# Designing a minibinder for an EAL domain-containing protein

The target is an EAL domain-containing protein from Enterobacterales.

Target sequence: MENSLYNPYVTENILSPAGTLLGFCYSKPYLLDDEEETNNNDDIVAWKNHCANEAALMIIPVAVKQLKQIIAAPDQYLCWQHSRVRLAINYDALKECRLALPEITNVFQFWMLDFAPPGADWRLIESFPFSGIVLSEDFFNANYQKFTFPFLLSSFAEREIKVIVRSAQPAPPAEVMKALNISGWQQQCRPGSLIS

Starting binder sequence: MVEILKKLIKKVEESKEEEYEERDEFTEHLEEAREESDEEEEEYLDDLEDFYMLLKEIGMRSPRNIKKFLKKMLEFFEEEEEEEEQ

Co-folded model of the target and the binder:
């Protein structure tokens, strides 16, 4: 009798420096070749059941097409307005929807994915009320050993924005994460491991 | 690094926004600082140059933003000097 819990979706765990579970990131987009995501009842029910069974945050990546659907009809997404749910968007989605997004920030909470893409306008990012920022592995690896890295992140810490690193590598020691003001480590799923 | 950071902050305060549209303005300040630095300070200046290039890439290279970061760094190094003296 090994694992009594079964999660039918591919998810990525997010662990604190102390090793406690902060949340799950739903990784369904990594399994689909089709970039179009549609809101269907099975997906909404699955996320609702996952959120109800876990005390941790539920991070739902939302592509720009679905983000537009949520903006147009937020009442059709009431289960994603739950206090433990975070809609995760990348920079392109933020930029494309920047004028309409403020209409729904009262009812949805947002994280940014893949901070920071080359050429991103950081003022746009800082003007939006993200409650979390997910650093790409490349950004973290390029910067974490430099003395300047904690200062780069200091504005997020001052605003109580969670800083998460998404990586296929093991998390660094807790002391390193705390010194860098990293709130959590998101273990990236390896697509090839699902095949072999 | 305290004295280097104070000089850099002063030079940033004297610069115009247009001059920071060109990458060389702050980089020129860094090169001047390297001429007066030891090996440890040189390593910090290498990191600071990489930081500037990052700020440029992500759209945060304005003199105001650069000054804000340099002041935080200055506070950090000033605190370390006080602790070492005690």
């Amino acid at each position: 009798m090994e694992n009594s819990l079964y999660n039918p979706y591919v998810t990525e765990n997010i662990l604190s420096p102390a090793g406690t579970l902060l949340g799950f990131c739903y990784s369904k987009p990594y399994l689909l070749d089709d970039e179009e995501e549609t809101n269907n009842n099975d997906d909404i029910v699955a996320w609702k059941n996952h959120c109800a069974n876990e005390a941790a945050l539920m991070i739902i990546p939302v592509a720009v097409k679905q983000l537009k659907q949520i903006i147009a009809a937020p009442d059709q997404y009431l289960c994603w307005q739950h206090s433990r749910v975070r809609l995760a968007i990348n920079y392109d989605a933020l930029k494309e929807c920047r004028l309409a997004l403020p209409e729904i920030t009262n009812v949805f909470q947002f994280w940014m994915l893949d901070f920071a893409p080359p050429g991103a306008d950081w003022r746009l990012i800082e003007s939006f009320p993200f409650s979390g920022i997910v650093l790409s592995e490349d950004f973290f690896n390029a910067n974490y050993q430099k003395f300047t890295f904690p200062f780069l992140l200091s504005s997020f810490a001052e605003r109580e924005i969670k800083v998460i690193v998404r990586s296929a590598q093991p998390a660094p020691p807790a002391e390193v994460m705390k010194a860098l003001n990293i709130s959590g480590w998101q273990q990236q799923c390896r697509p090839g491991s699902l095949i072999s | 690094m305290v004295e280097i950071l104070k000089k850099l902050i002063k030079k940033v305060e004297e610069s115009k926004e247009e001059e920071y549209e060109e990458r060389d303005e702050f980089t020129e300040h860094l090169e001047e600082a390297r001429e007066e630095s030891d090996e440890e300070e040189e390593e910090y200046l290498d990191d600071l140059e990489d930081f500037y290039m990052l700020l440029k890439e992500i759209g945060m290279r304005s003199p105001r933003n650069i000054k804000k970061f340099l002041k935080k760094m200055l506070e950090f190094f000033e605190e370390e000097e006080e602790e070492e003296e005690q």

Every structure and every effect on binding here is a computational prediction, not a measurement.

1. Is a binder with arginine in place of Glu57 an improvement over the starting design? No, it is predicted to be a step backward. This helix 4 position rests against target Pro118 with either side chain, and arginine adds a backbone hydrogen bond to target Gly119. Elsewhere, binder Lys72 loses its hydrogen bond to target Ser154, which may outweigh the gain. The starting design remains the running best.

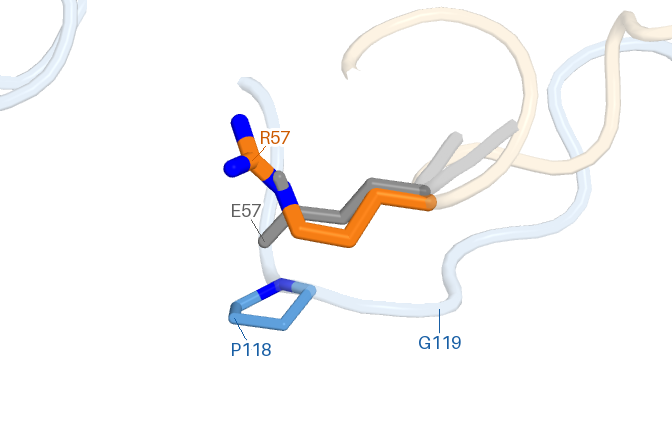
Arginine (orange) in place of binder Glu57 (gray), with target Pro118 and Gly119 in blue. Dashes in these pictures mark polar contacts in a single prediction; the text counts only contacts that most of the models share.

2. Do valine in place of binder Leu48 and glutamate in place of Met73 improve binding, or are they a liability? They are a large predicted liability. Leu48, on helix 4, only grazes the target, whereas Met73, on helix 5, nestles against target Phe147, Thr148 and Phe151. The candidate cannot be placed reliably on the target, so its contacts are unknown. Burying a charge among aromatic rings is a plausible cause, though the edits are not tested separately.

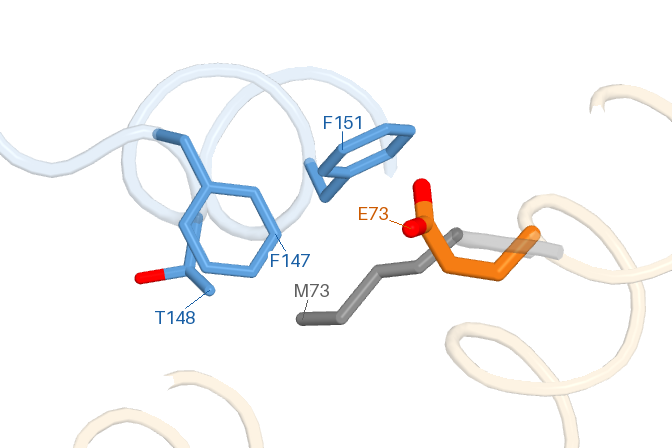
Glutamate in place of binder Met73, with target Phe147, Thr148 and Phe151.

3. Is tryptophan in place of binder Ile58 likely to harm binding? No, it is predicted to be beneficial. Isoleucine, on helix 4, meets only target Trp122, through packing and a backbone hydrogen bond. Tryptophan keeps both and also reaches target Phe115, Ala116, Phe139 and Leu152. Its broad ring appears to fill a hydrophobic pocket that isoleucine leaves mostly empty. This candidate becomes the running best.

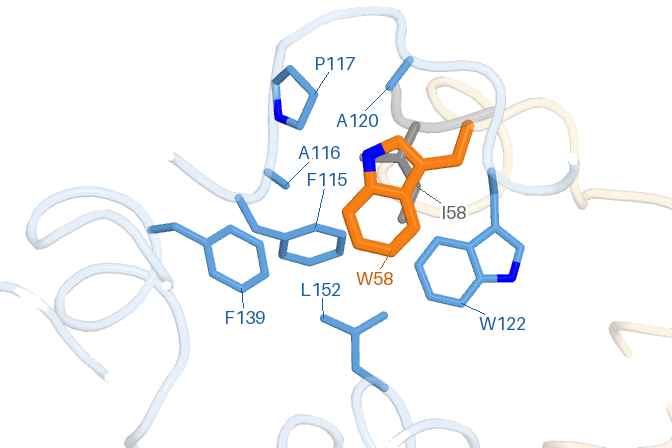
Tryptophan in place of binder Ile58, with target residues including Phe115, Trp122, Phe139 and Leu152.

4. What is the binding verdict on isoleucine in place of binder Leu48? Indifferent, with no real change predicted. Leucine skims target Phe147 and Thr148, while isoleucine settles more closely on Phe147. The side chains are equally large and similarly hydrophobic, which may be why reshaping this marginal contact matters little. Leu48 stays.

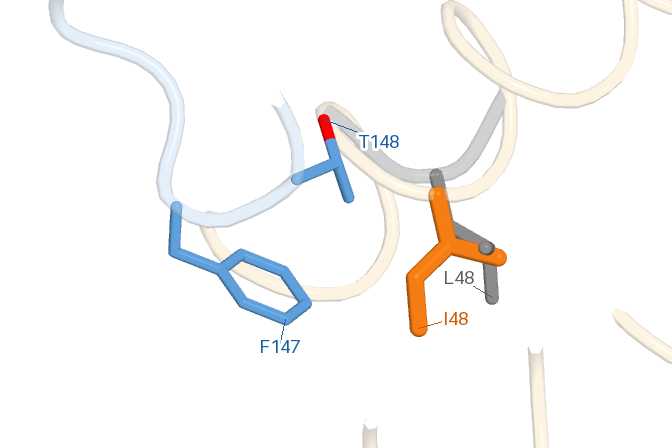
Isoleucine in place of binder Leu48, with target Phe147 and Thr148.

5. Put plainly, does tyrosine in place of binder Phe76 help or harm binding? Neither, according to the prediction. Either ring at this helix 5 position lies against target Phe151, and the added hydroxyl finds no hydrogen-bond partner on the target. The running best keeps Phe76.

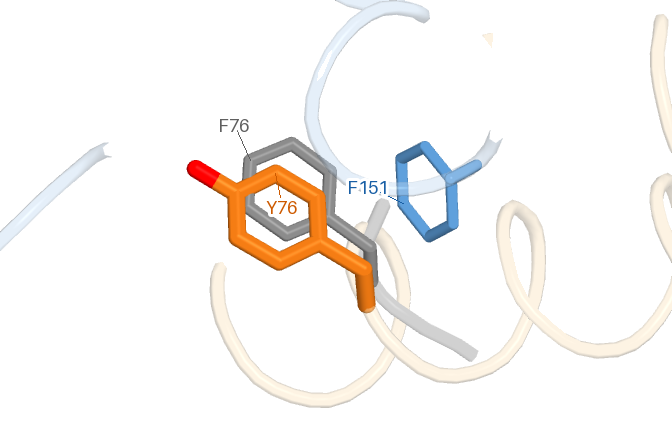
Tyrosine in place of binder Phe76, with target Phe151.

6. Before methionine in place of binder Trp58 goes on the order sheet, does it hurt binding? Yes, predicted binding suffers. Methionine still touches target Trp122 but loses the backbone hydrogen bond to it, along with the contacts to target Phe115, Ala116, Phe139 and Leu152. A slim, flexible chain seems a poor substitute for a wide, rigid ring. Trp58 stays.

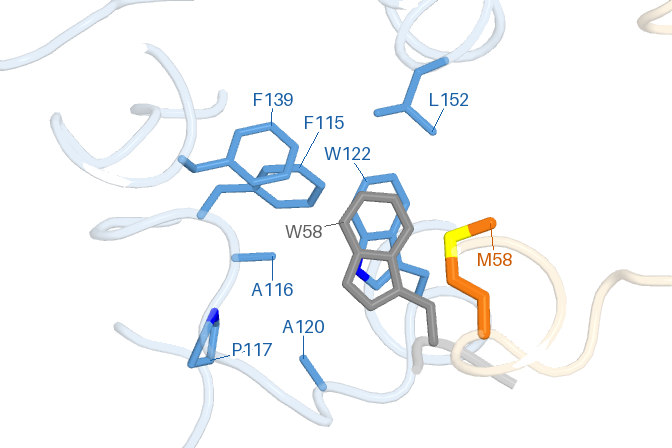
Methionine in place of binder Trp58, with target residues including Phe115, Trp122, Phe139 and Leu152.

7. Is a binder with serine in place of Glu57 and tyrosine in place of Phe69 an improvement over the running best? Yes, a predicted improvement. Glu57 touches target Gly119 and hydrogen bonds to its backbone, while the smaller serine merely brushes Gly119 and Ala120. On binder helix 5, Tyr69 leans on target Phe151 as phenylalanine does. These contacts do not explain the gain, and neither edit can be credited alone. Both pass into the new running best.

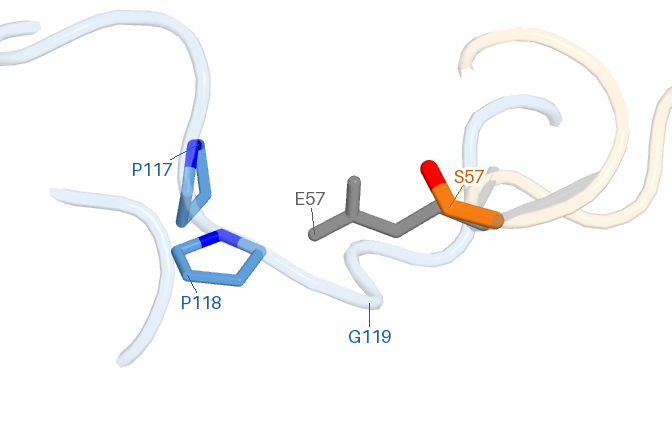
Serine in place of binder Glu57, with target Pro117, Pro118 and Gly119.

8. Do phenylalanine in place of binder Ser57 and glutamate in place of Phe77 improve binding, or are they a liability? The prediction makes them a serious liability. Phe57 gains packing against target Pro118 and Gly119, but Glu77, on helix 5, gives up the old ring's hold on target Phe147. Binder Asp47 also loses its hydrogen bond to that residue's backbone, although binder Leu48 now contacts Phe147. Disruption around Phe147 is a reasonable explanation, but either edit could contribute. Neither is kept.

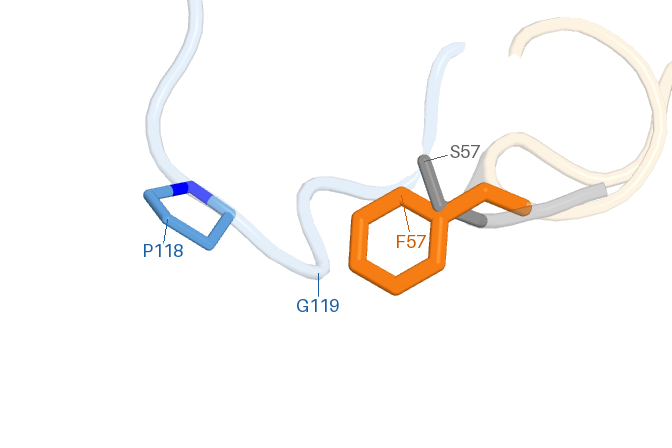
Phenylalanine in place of binder Ser57, with target Pro118 and Gly119.

9. Is phenylalanine in place of binder Met73 likely to harm binding? No, it is expected to be neutral. The ring meets target Phe147, Thr148 and Phe151, just as methionine does. This patch seems to accept either bulky hydrophobic side chain, with no extra reward for an aromatic one. Met73 stays.

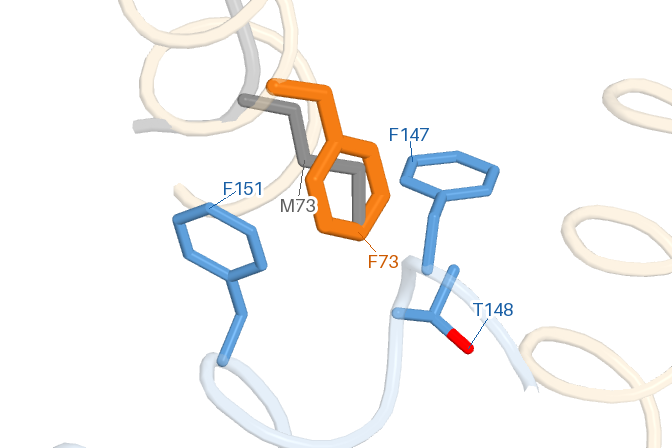
Phenylalanine in place of binder Met73, with target Phe147, Thr148 and Phe151.

10. What is the verdict on valine in place of binder Phe51? Unfavorable, with much weaker predicted binding. Phe51 extends from helix 4 onto target Thr148 and Leu152, and with valine no dependable bound arrangement emerges. Valine is shorter and branches close to the backbone, which suits helices poorly, so both packing and helix stability may suffer. Phe51 stays.

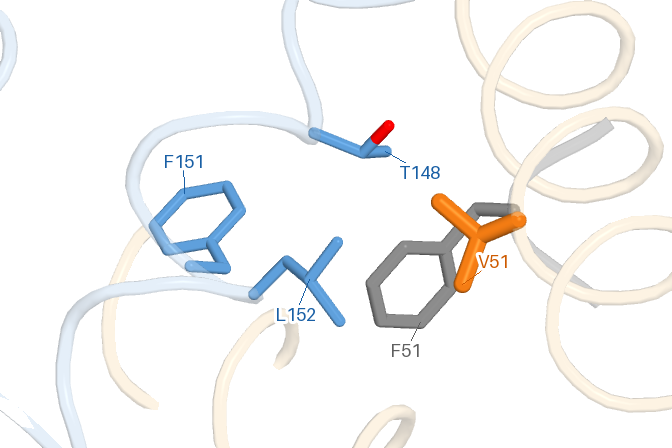
Valine in place of binder Phe51, with target Thr148, Phe151 and Leu152.

11. In plain terms, do tryptophan in place of binder His29 and isoleucine in place of Trp58 help or harm? They harm predicted binding greatly. Position 29, on helix 3, makes no lasting target contact with either side chain. Ile58 retains only packing against target Trp122, losing the backbone hydrogen bond and the rest of the pocket. Candidate 3 points to position 58 as the likely cause, though an indirect effect of Trp29 remains possible. Both edits are dropped.

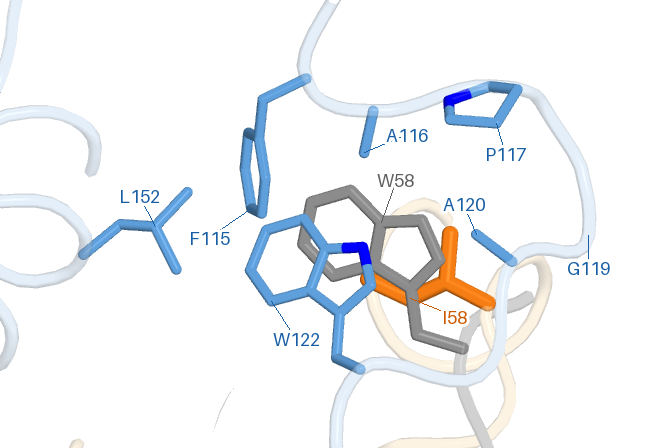
Isoleucine in place of binder Trp58, with target residues including Phe115, Ala116, Trp122 and Leu152.

12. Before ordering a binder with alanine in place of Phe51, should we expect it to hurt? Yes, modelled binding suffers. Alanine still contacts target Thr148 and Leu152, but binder Trp58 loses touch with Leu152 while binder Leu55 picks it up. Removing the ring apparently rearranges the neighboring packing. Alanine costs less than the larger valine, so size cannot be the whole story, and its better fit to a helix may soften the loss. Phe51 is retained.

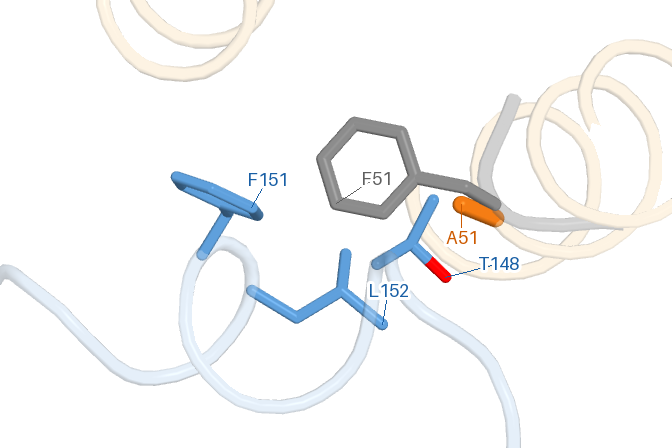
Alanine in place of binder Phe51, with target Thr148, Phe151 and Leu152.

13. Is a binder with leucine in place of Trp58 an improvement over the running best? No, it is predicted to be a long step backward. Leucine keeps only the packing against target Trp122, without the backbone hydrogen bond or the wider pocket contacts. Binder Ser57 gains a backbone hydrogen bond to target Gly119 and binder Tyr69 reaches target Leu152, but these do not compensate. Hydrophobicity without tryptophan's reach again seems insufficient, and Trp58 stays.

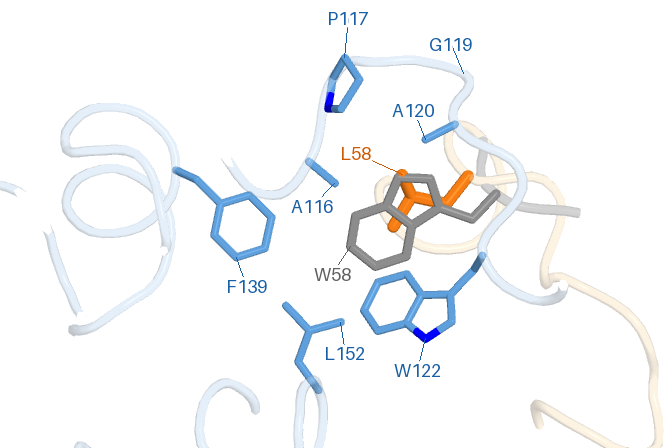
Leucine in place of binder Trp58, with target residues including Ala116, Trp122, Phe139 and Leu152.

14. Do phenylalanine in place of binder Ser57 and glutamate in place of Lys72 improve binding, or are they a liability? They are computed to be a major liability. Lys72, on helix 5, lies along target Phe151, hydrogen bonds to Ser154 and forms a salt bridge with Glu158. Glutamate keeps only the packing and sets a negative charge near Glu158. Binder Phe57 gains a backbone hydrogen bond to target Gly119, while binder Trp58 loses target Ala116. Charge repulsion is a likely contributor, but Phe57 also appears in candidate 8 and may share the blame. Neither edit is kept.

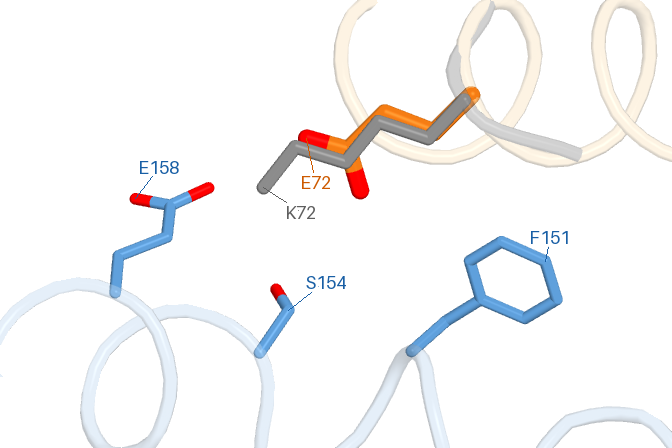
Glutamate in place of binder Lys72, with target Phe151, Ser154 and Glu158.

15. Is tyrosine in place of binder Phe76 likely to be harmful now that Ser57 and Tyr69 are present? No, it is predicted to be neutral. As in candidate 5, either ring rests on target Phe151, and the hydroxyl appears to add nothing. Phe76 stays.

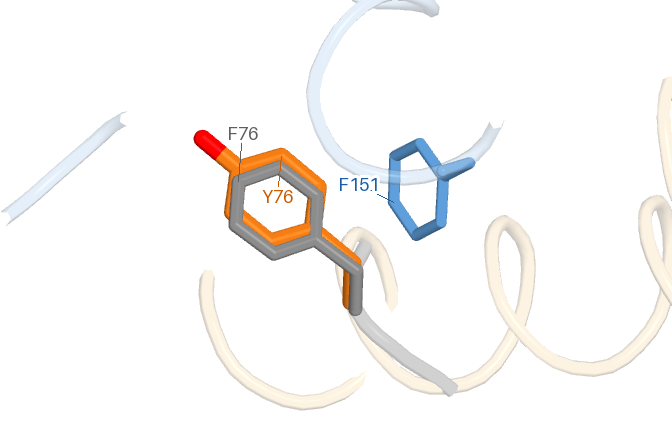
Tyrosine in place of binder Phe76, beside target Phe151.

The best design overall is candidate 7, which is predicted to bind far better than the start. It carries serine in place of Glu57, tryptophan in place of Ile58 and tyrosine in place of Phe69.

Final binder sequence: MVEILKKLIKKVEESKEEEYEERDEFTEHLEEAREESDEEEEEYLDDLEDFYMLLKSWGMRSPRNIKKYLKKMLEFFEEEEEEEEQ

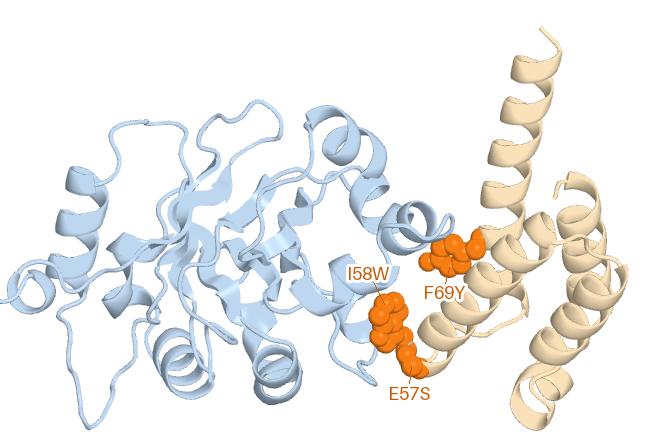
The final complex, with the target pale blue, the binder pale orange and the side chains that differ from the start as orange spheres.

Against this target, the predictions favor large hydrophobic side chains flanked by complementary charges. The clearest preference is tryptophan at binder position 58, reaching target Phe115, Ala116, Ala120, Trp122, Phe139 and Leu152. Phenylalanine is favored at position 51, over target Thr148 and Leu152. Binder Tyr44 and Phe77 cover target Phe147, binder Tyr69 and Phe76 cover target Phe151, and binder Met73 spans both rings. Position 73 also accepts phenylalanine, and position 76 tyrosine. Ser57 and Tyr69 are favored as a pair, for reasons the contacts leave unclear.

Among the charges, binder Lys72 pairs with target Glu158 and binder Asp50 with target Lys146, while binder Asp47 hydrogen bonds to the backbone of target Phe147, though neither aspartate is tested by an edit. The predictions argue against smaller aliphatic side chains at binder positions 51 and 58, and against arginine at 57. With less certainty, because these edits come only in pairs, they also argue against glutamate at 72, 73 or 77 and phenylalanine at 57.